# Designing a minibinder for a bacterial thioredoxin family protein

The binder covers a surface on a bacterial thioredoxin family protein that is formed mostly by loops, with short stretches of helix. Nonpolar side chains and exposed backbone lie there among charged residues.

Target sequence: MTKRKIEVFTAGCPLCDDTLTLVQESVSACGCEVIERRCTDNNRCAEALQYGVRTMPTVVVDGEIVFEGRINRAQAALLAQSAA

Starting binder, 63 residues: QNQELSEKEVRRLIRWMERKIEEIAKSGGPEKARRLLRIFEEALRRLGPEEAFQAFAFFWANQ

This is the structural model for those sequences.
Amino acid sequence: MTKRKIEVFTAGCPLCDDTLTLVQESVSACGCEVIERRCTDNNRCAEALQYGVRTMPTVVVDGEIVFEGRINRAQAALLAQSAA
Amino acid sequence: QNQELSEKEVRRLIRWMERKIEEIAKSGGPEKARRLLRIFEEALRRLGPEEAFQAFAFFWANQ
């Protein structure tokens, strides 16, 4: 029932896009909010500094870093499990 | 670790990184570009290629 806020911090690189796609696919059934936080030269992403993000991509769930770097399908499946 | 980078993925990442380095060298000067390359090189030596691209992307986005 409770919706989670999943933030994927990206620099727009190929690895970031792969991770965003996997996250979106893995949690499609839960109705969780998936937000891409695209951090570029014109937008430093204040949230990245606030959460302590140090690599791209990074997956943050409800304000806590869950994965650092590109994820695989097994890691993405863990997001779906914790959605309950 | 996770999956390994394919040759196709590495070529795409190198092209992406080269474009960003060129942009930084033009806008912020060659010293800024060298700093980013040093970050990539250090991450490559310590962690590996995938992690190096990920560190580069982070520092590029937050320069």
């Amino acid at each position: 029932m409770t919706k989670r806020k999943i933030e994927v911090f990206t620099a727009g690189c190929p690895l970031c896009d792969d991770t965003l796609t996997l996250v979106q696919e893995s949690v499609s059934a839960c109705g969780c909010e998936v937000i891409e936080r695209r951090c570029t030269d014109n937008n430093r992403c204040a949230e990245a500094l606030q959460y302590g993000v140090r690599t791209m991509p990074t997956v943050v769930v409800d304000g806590e870093i869950v994965f650092e770097g590109r994820i695989n399908r097994a890691q993405a499946a863990l997001l779906a499990q914790s959605a309950a | 670790q996770n999956q390994e980078l394919s040759e196709k993925e590495v070529r795409r990442l190198i092209r992406w990184m080269e474009r960003k380095i060129e942009e930084i060298a033009k806008s912020g000067g060659p010293e800024k570009a060298r700093r980013l390359l040093r970050i990539f090189e250090e991450a490559l030596r310590r962690l590996g290629p995938e992690e190096a691209f990920q560190a580069f992307a982070f520092f590029w986005a937050n320069q």

All structures and binding effects described here are computed predictions rather than measurements. Each mutant is compared with the parent, the best design so far, and its edits carry forward only if it becomes the new parent.

## The N-terminal loop

In the binder's opening loop, Q1 has no lasting target contact and E4 grazes target R70. Are Q1N and E4G together favourable or unfavourable for binding?

Prediction: Favourable, and this mutant becomes the parent. Binder N1 brushes target N72 and Q75, G4 makes a backbone hydrogen bond to target R70, and binder N2 now rests against that arginine. Glycine's flexibility may let the loop settle closer, though neither edit is tested alone.

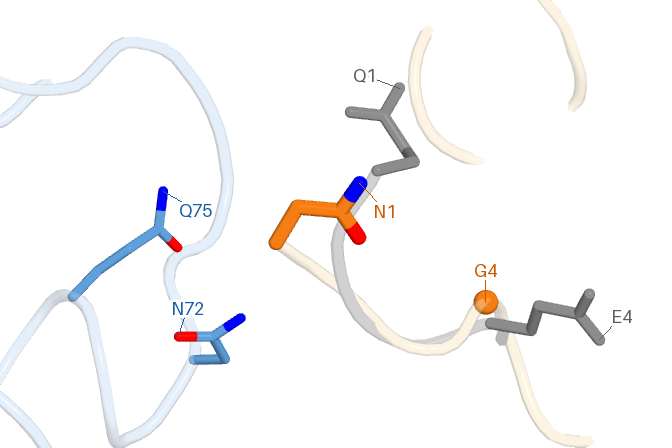
Q1N and E4G near target N72 and Q75, with old side chains gray, new ones orange and target residues blue. The close-ups each come from a single predicted structure, whose polar contacts are dashed; some don't hold up in repeat predictions, and the text doesn't count them.

## The contact face of helix 3

Binder A57 sits against target C13, while binder F58 lies across target V53, R54, T55 and M56. How does binding shift, if at all, with A57L and F58Q?

Prediction: It shifts sharply downward, and no reliable bound arrangement emerges. Leucine may crowd the alanine's space, and glutamine gives up a broad aromatic surface; either could be responsible.

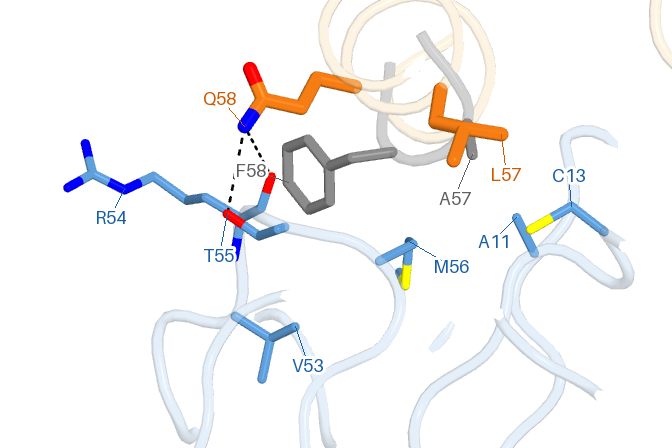
A57L and F58Q with target C13 and V53 through M56.

Binder N1 lightly touches target N72 and Q75, and binder A57 meets target C13. Is N1Q with A57Q worth making?

Prediction: Probably not; binding is expected to fall steeply, with the binder's placement uncertain. Since N1Q only restores the starting residue, the likelier cause is a long polar side chain at position 57.

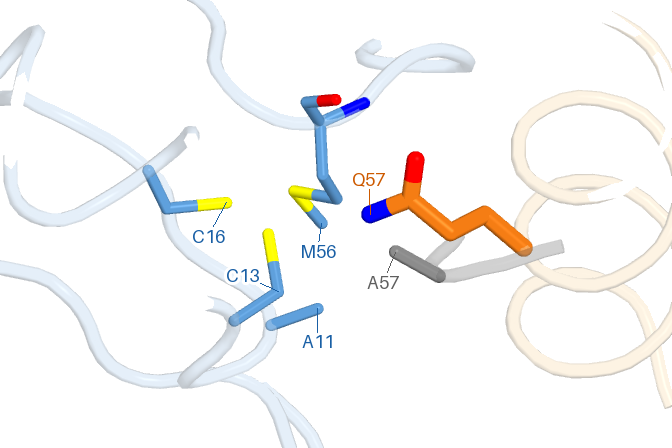
A57Q with target A11, C13, C16 and M56.

N1L replaces the same lightly engaged asparagine, and A61K replaces an alanine resting on target C39. Is this mutant's binding stronger or weaker?

Prediction: Much weaker, with no dependable model of the complex. A long, charged lysine may not fit against the cysteine, although the loop edit could contribute.

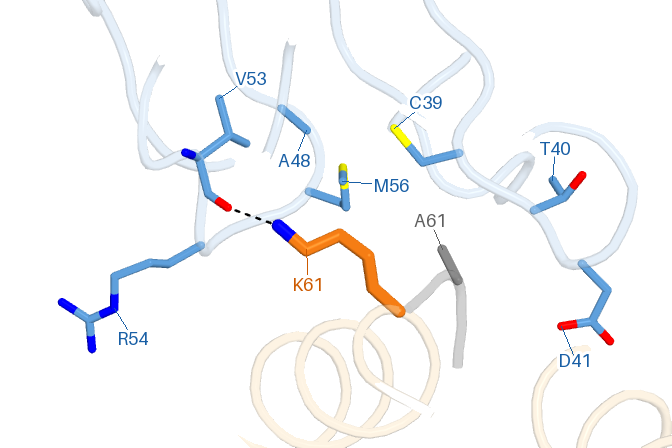
A61K with target residues including C39, T40 and D41.

## Helix 1 and the loop before it

Binder R12, in helix 1, leans on target P14, while binder N1 skims target N72 and Q75. Does N1E with R12L damage binding?

Prediction: It does; binding suffers. Binder L12 hardly reaches the proline, E1 finds no steady partner, and N2 leaves target R70. Binder W16 gains target A11, and binder A57 trades target C13 for M56. Arginine's longer chain may cover the proline better, but the two edits cannot be separated.

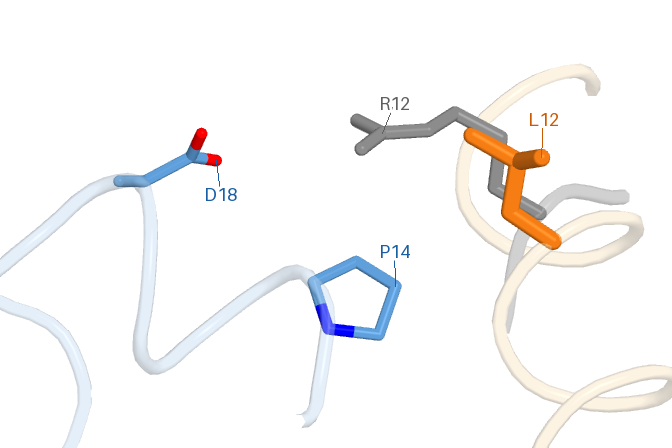
R12L with target P14 and D18.

## Along helix 3

Binder Q54 contacts target L15, M56 and G69. It hydrogen-bonds to the backbone of target R70 and pairs backbone to backbone with M56. Is Q54A favourable or unfavourable for binding?

Prediction: Unfavourable. Alanine keeps only the backbone bond to target M56. Binder A57 gains contact with that methionine, while binder N2 loses target R70. In this parent, glutamine's reach and side-chain hydrogen bond appear useful.

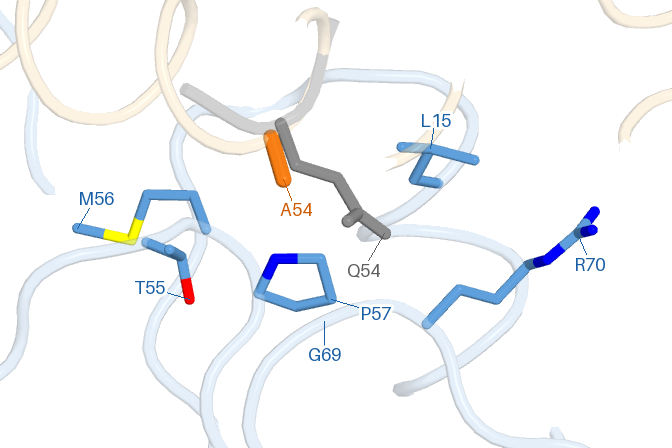
Q54A with target residues including L15, M56, G69 and R70.

Near the end of helix 3, binder N62 only grazes target L49 and M56. Which way, if any, does N62M move binding?

Prediction: Upward, making this mutant the parent. Binder M62 settles against target A48 and L49, and binder A61 gains target A11, though binder N2 loses target R70. A flexible nonpolar side chain probably suits this hydrophobic patch better than a short amide.

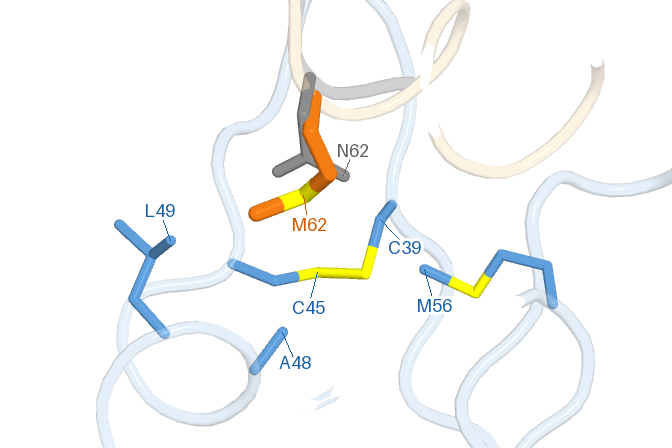
N62M with target C39, C45, A48, L49 and M56.

Binder E50 forms a salt bridge with target R70. Binder Q54 bonds to that arginine's backbone and touches target L15, M56 and G69. Are E50D and Q54D worthwhile together?

Prediction: Probably not; a large loss of binding is expected, and the binder has no well-defined placement. Both side chains become shorter, and D54 may also put a charge against nonpolar surface.

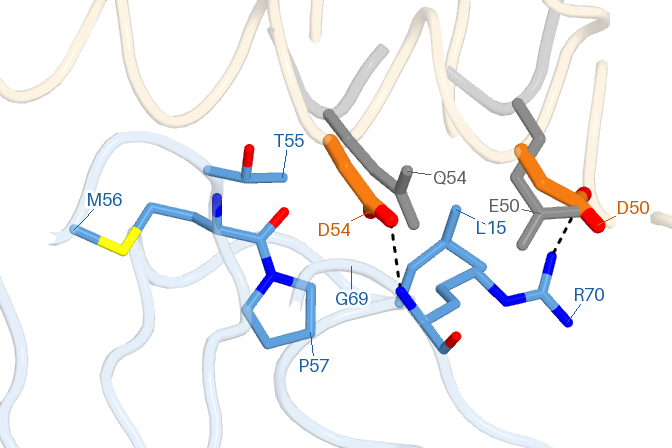
E50D and Q54D with target residues including L15, M56 and R70.

## Further along helix 1

Binder I21 and S27 make no sustained contact with the target. With I21L and S27A, is binding stronger or weaker?

Prediction: Neither; it is about equal, and the parent stays. The new residues also lack steady target contacts, which probably explains why these modest edits matter little.

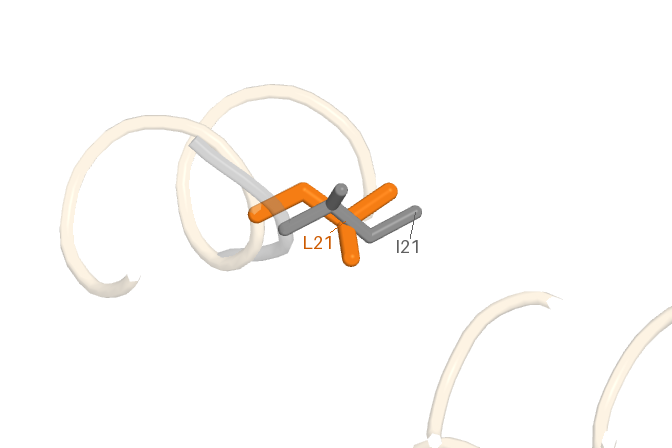
I21L, with no target residue near enough to draw.

## The tip of helix 3 and the face of helix 1

Binder W60 spans target A11, T40 and D41. Does W60I harm binding?

Prediction: It does; binding declines. Isoleucine manages only a glancing contact with target D41. The broad tryptophan ring seems to bridge two target loops that a smaller side chain cannot.

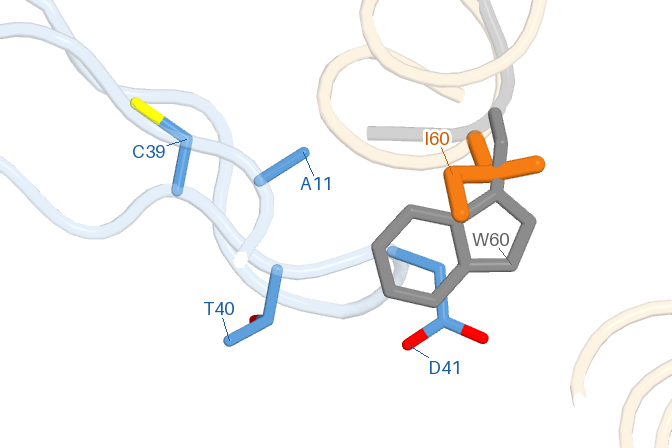
W60I with target A11, C39, T40 and D41.

Binder W60 covers those same loops, and binder M62 rests on target A48 and L49. Is W60Y with M62N favourable or unfavourable for binding?

Prediction: Unfavourable. Tyrosine just brushes target A11, and asparagine scarcely meets target L49 and M56. M62N undoes an earlier predicted gain, so tyrosine's share is unclear, but its ring does not reproduce tryptophan's contacts.

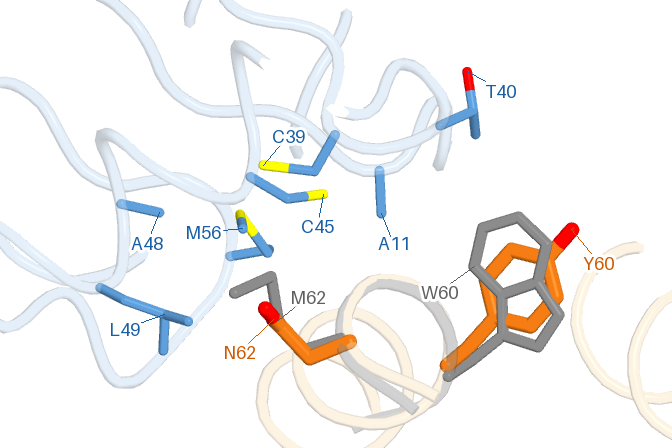
W60Y and M62N with target residues including A11, T40, A48 and L49.

Binder L13, in helix 1, lies against target P14 and L15, while binder W60 covers target A11, T40 and D41. How does binding respond to L13M with W60R?

Prediction: It shifts downward. The methionine adds target C13, and the arginine keeps only target D41, forming a salt bridge. Binder L5 gains target L15 and R70, and binder R12 pairs with target D18. These additions may fail to repay the loss of tryptophan's surface.

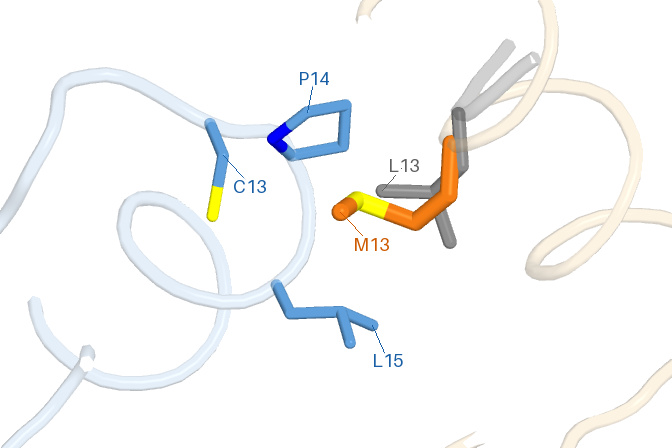
L13M with target C13, P14 and L15.

Binder E9, in helix 1, makes a salt bridge with target R70 but lies near the like charge of target D18. Binder A61 touches target A11 and C39. Is E9I with A61L worth trying?

Prediction: Probably not; modelled binding drops greatly, with no trustworthy bound structure. Any relief of repulsion comes at the price of the salt bridge, and leucine, like lysine earlier, may be too large for position 61.

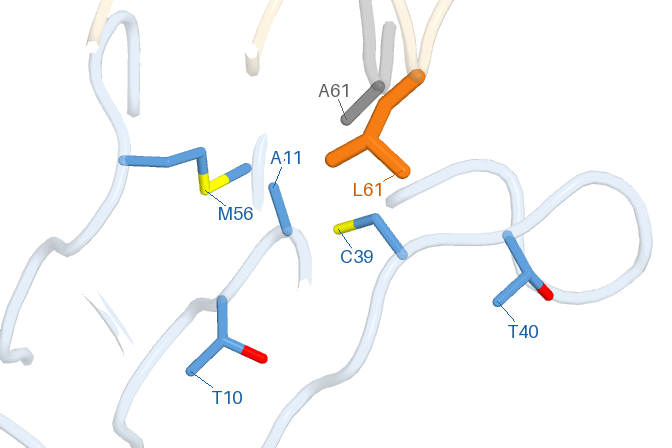
A61L with target T10, A11, C39, T40 and M56.

## Around target L15 and R70

Binder L13 contacts target P14 and L15. Binder Q54 meets target L15, M56 and G69 and bonds to the backbone of target R70. Does L13A with Q54A make binding stronger or weaker?

Prediction: Stronger, and this mutant becomes the parent. Binder A13 keeps target L15, while A54 touches target T55 and pairs with the backbone of target M56. Binder Q3 gains a backbone hydrogen bond to target R70, and binder L5 settles onto target L15 and R70, although binder M62 loses target A48.

Q54A alone lowers predicted binding in an earlier parent, so context appears to matter. Shrinking both side chains may let the binder reseat around target L15, but L13A is never tested alone, and the earlier parent also lacks M62.

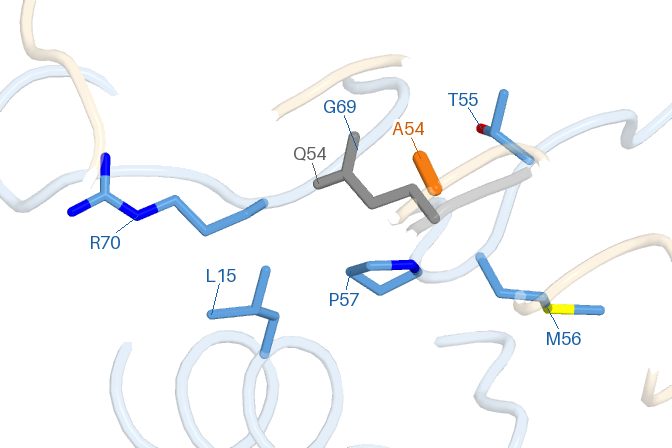
Q54A with target residues including L15, T55, M56 and R70.

Binder P49, in helix 3, has no persistent contact with the target. Does P49L damage binding?

Prediction: It does, severely. The leucine finds no steady partner either, yet binder Q3 loses its bond to target R70 and binder E9 loses contact with target L15. Contacts at the edited position do not explain the loss; proline may help set the shape of the helix's start.

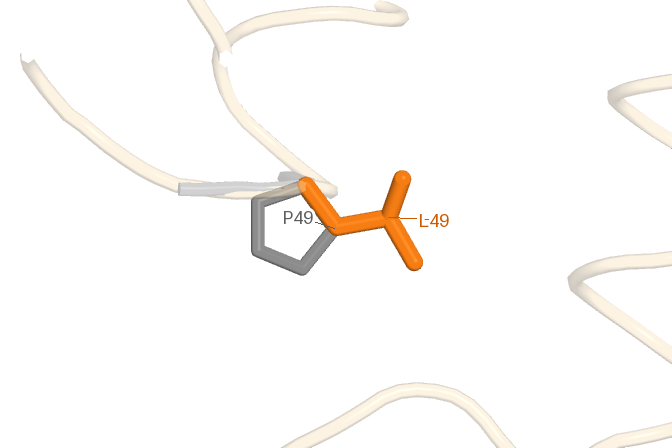
P49L, with no target residue within drawing range.

Binder E50 pairs with the charge of target R70, while binder A55, also in helix 3, has no steady target partner. Are E50N and A55I jointly favourable or unfavourable for binding?

Prediction: Favourable, and both edits pass into the parent. Binder N50 lies against target R70 and hydrogen-bonds to its backbone, while binder I55 lightly touches target R54 and T55. The neutral amide may more than replace the salt bridge, or isoleucine may add useful nonpolar surface.

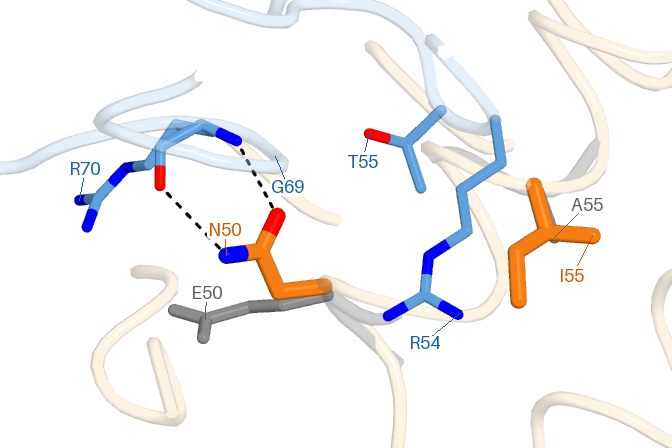
E50N and A55I with target R54, T55, G69 and R70.

## Around target M56

Binder A54 touches target T55 and shares a backbone hydrogen bond with target M56. Binder M62 now nestles among target C45, L49 and M56. How does binding change, if at all, with A54Q and M62Q?

Prediction: It shifts far downward, leaving no convincing bound arrangement. Glutamine at 54 works in earlier parents but may no longer fit this one, and glutamine at 62 brings a polar group to a nonpolar patch. Their separate effects are unknown.

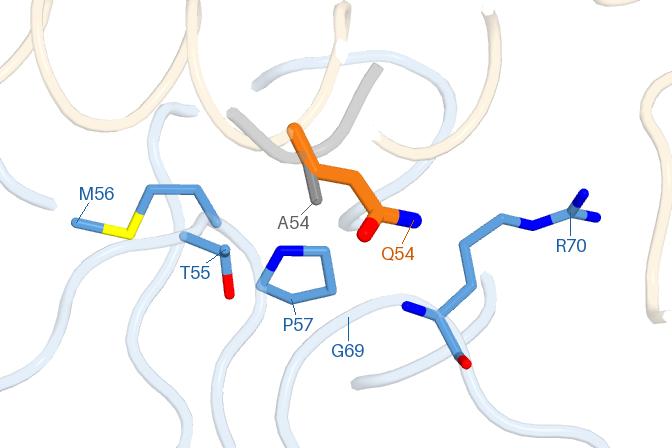
A54Q with target T55, M56, P57, G69 and R70.

## The whole interface

The best design carries Q1N, E4G, L13A, E50N, Q54A, A55I and N62M. It is predicted to bind far better than the starting binder, and its interface is modelled with confidence.

Final sequence: NNQGLSEKEVRRAIRWMERKIEEIAKSGGPEKARRLLRIFEEALRRLGPNEAFAIFAFFWAMQ

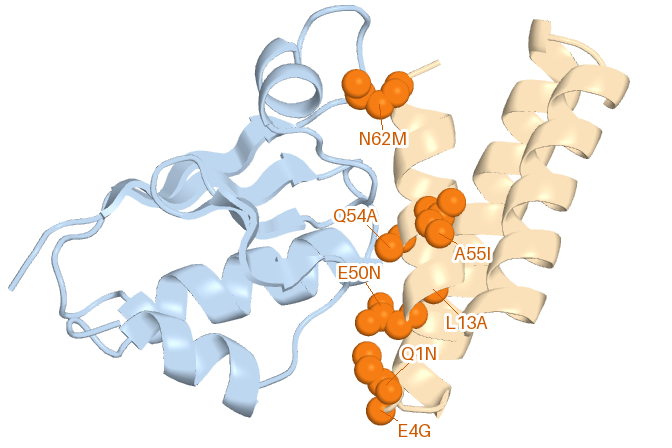
The final complex, with the target pale blue, the binder pale orange and side chains that differ from the start as orange spheres.

The predictions favour large nonpolar side chains toward the end of binder helix 3: tryptophan at 60 over target A11 and T40, and methionine at 62 against target C45, L49 and M56. Single edits support both. Binder F58, across target V53 through M56, looks important too, though it is changed only alongside another edit. Binder W16 covers target A11, C13 and P14, and binder L5 and F53 meet target L15, but none of these three is varied.

Around target R70, the favoured design offers a salt bridge from E9, a neutral amide at 50 and a loop with glycine at 4. Binder R12 serves target P14 and D18. Alanines at binder 13 and 54 are favoured as a pair, with the backbone at 54 bonding to target M56.

The predictions argue for keeping binder 57 and 61 small, since every mutant that enlarges either fares much worse, though each carries a second edit. They also argue against polar amides at 62, against giving up the binder's W60, and against replacing its P49 merely because it lacks a steady target contact.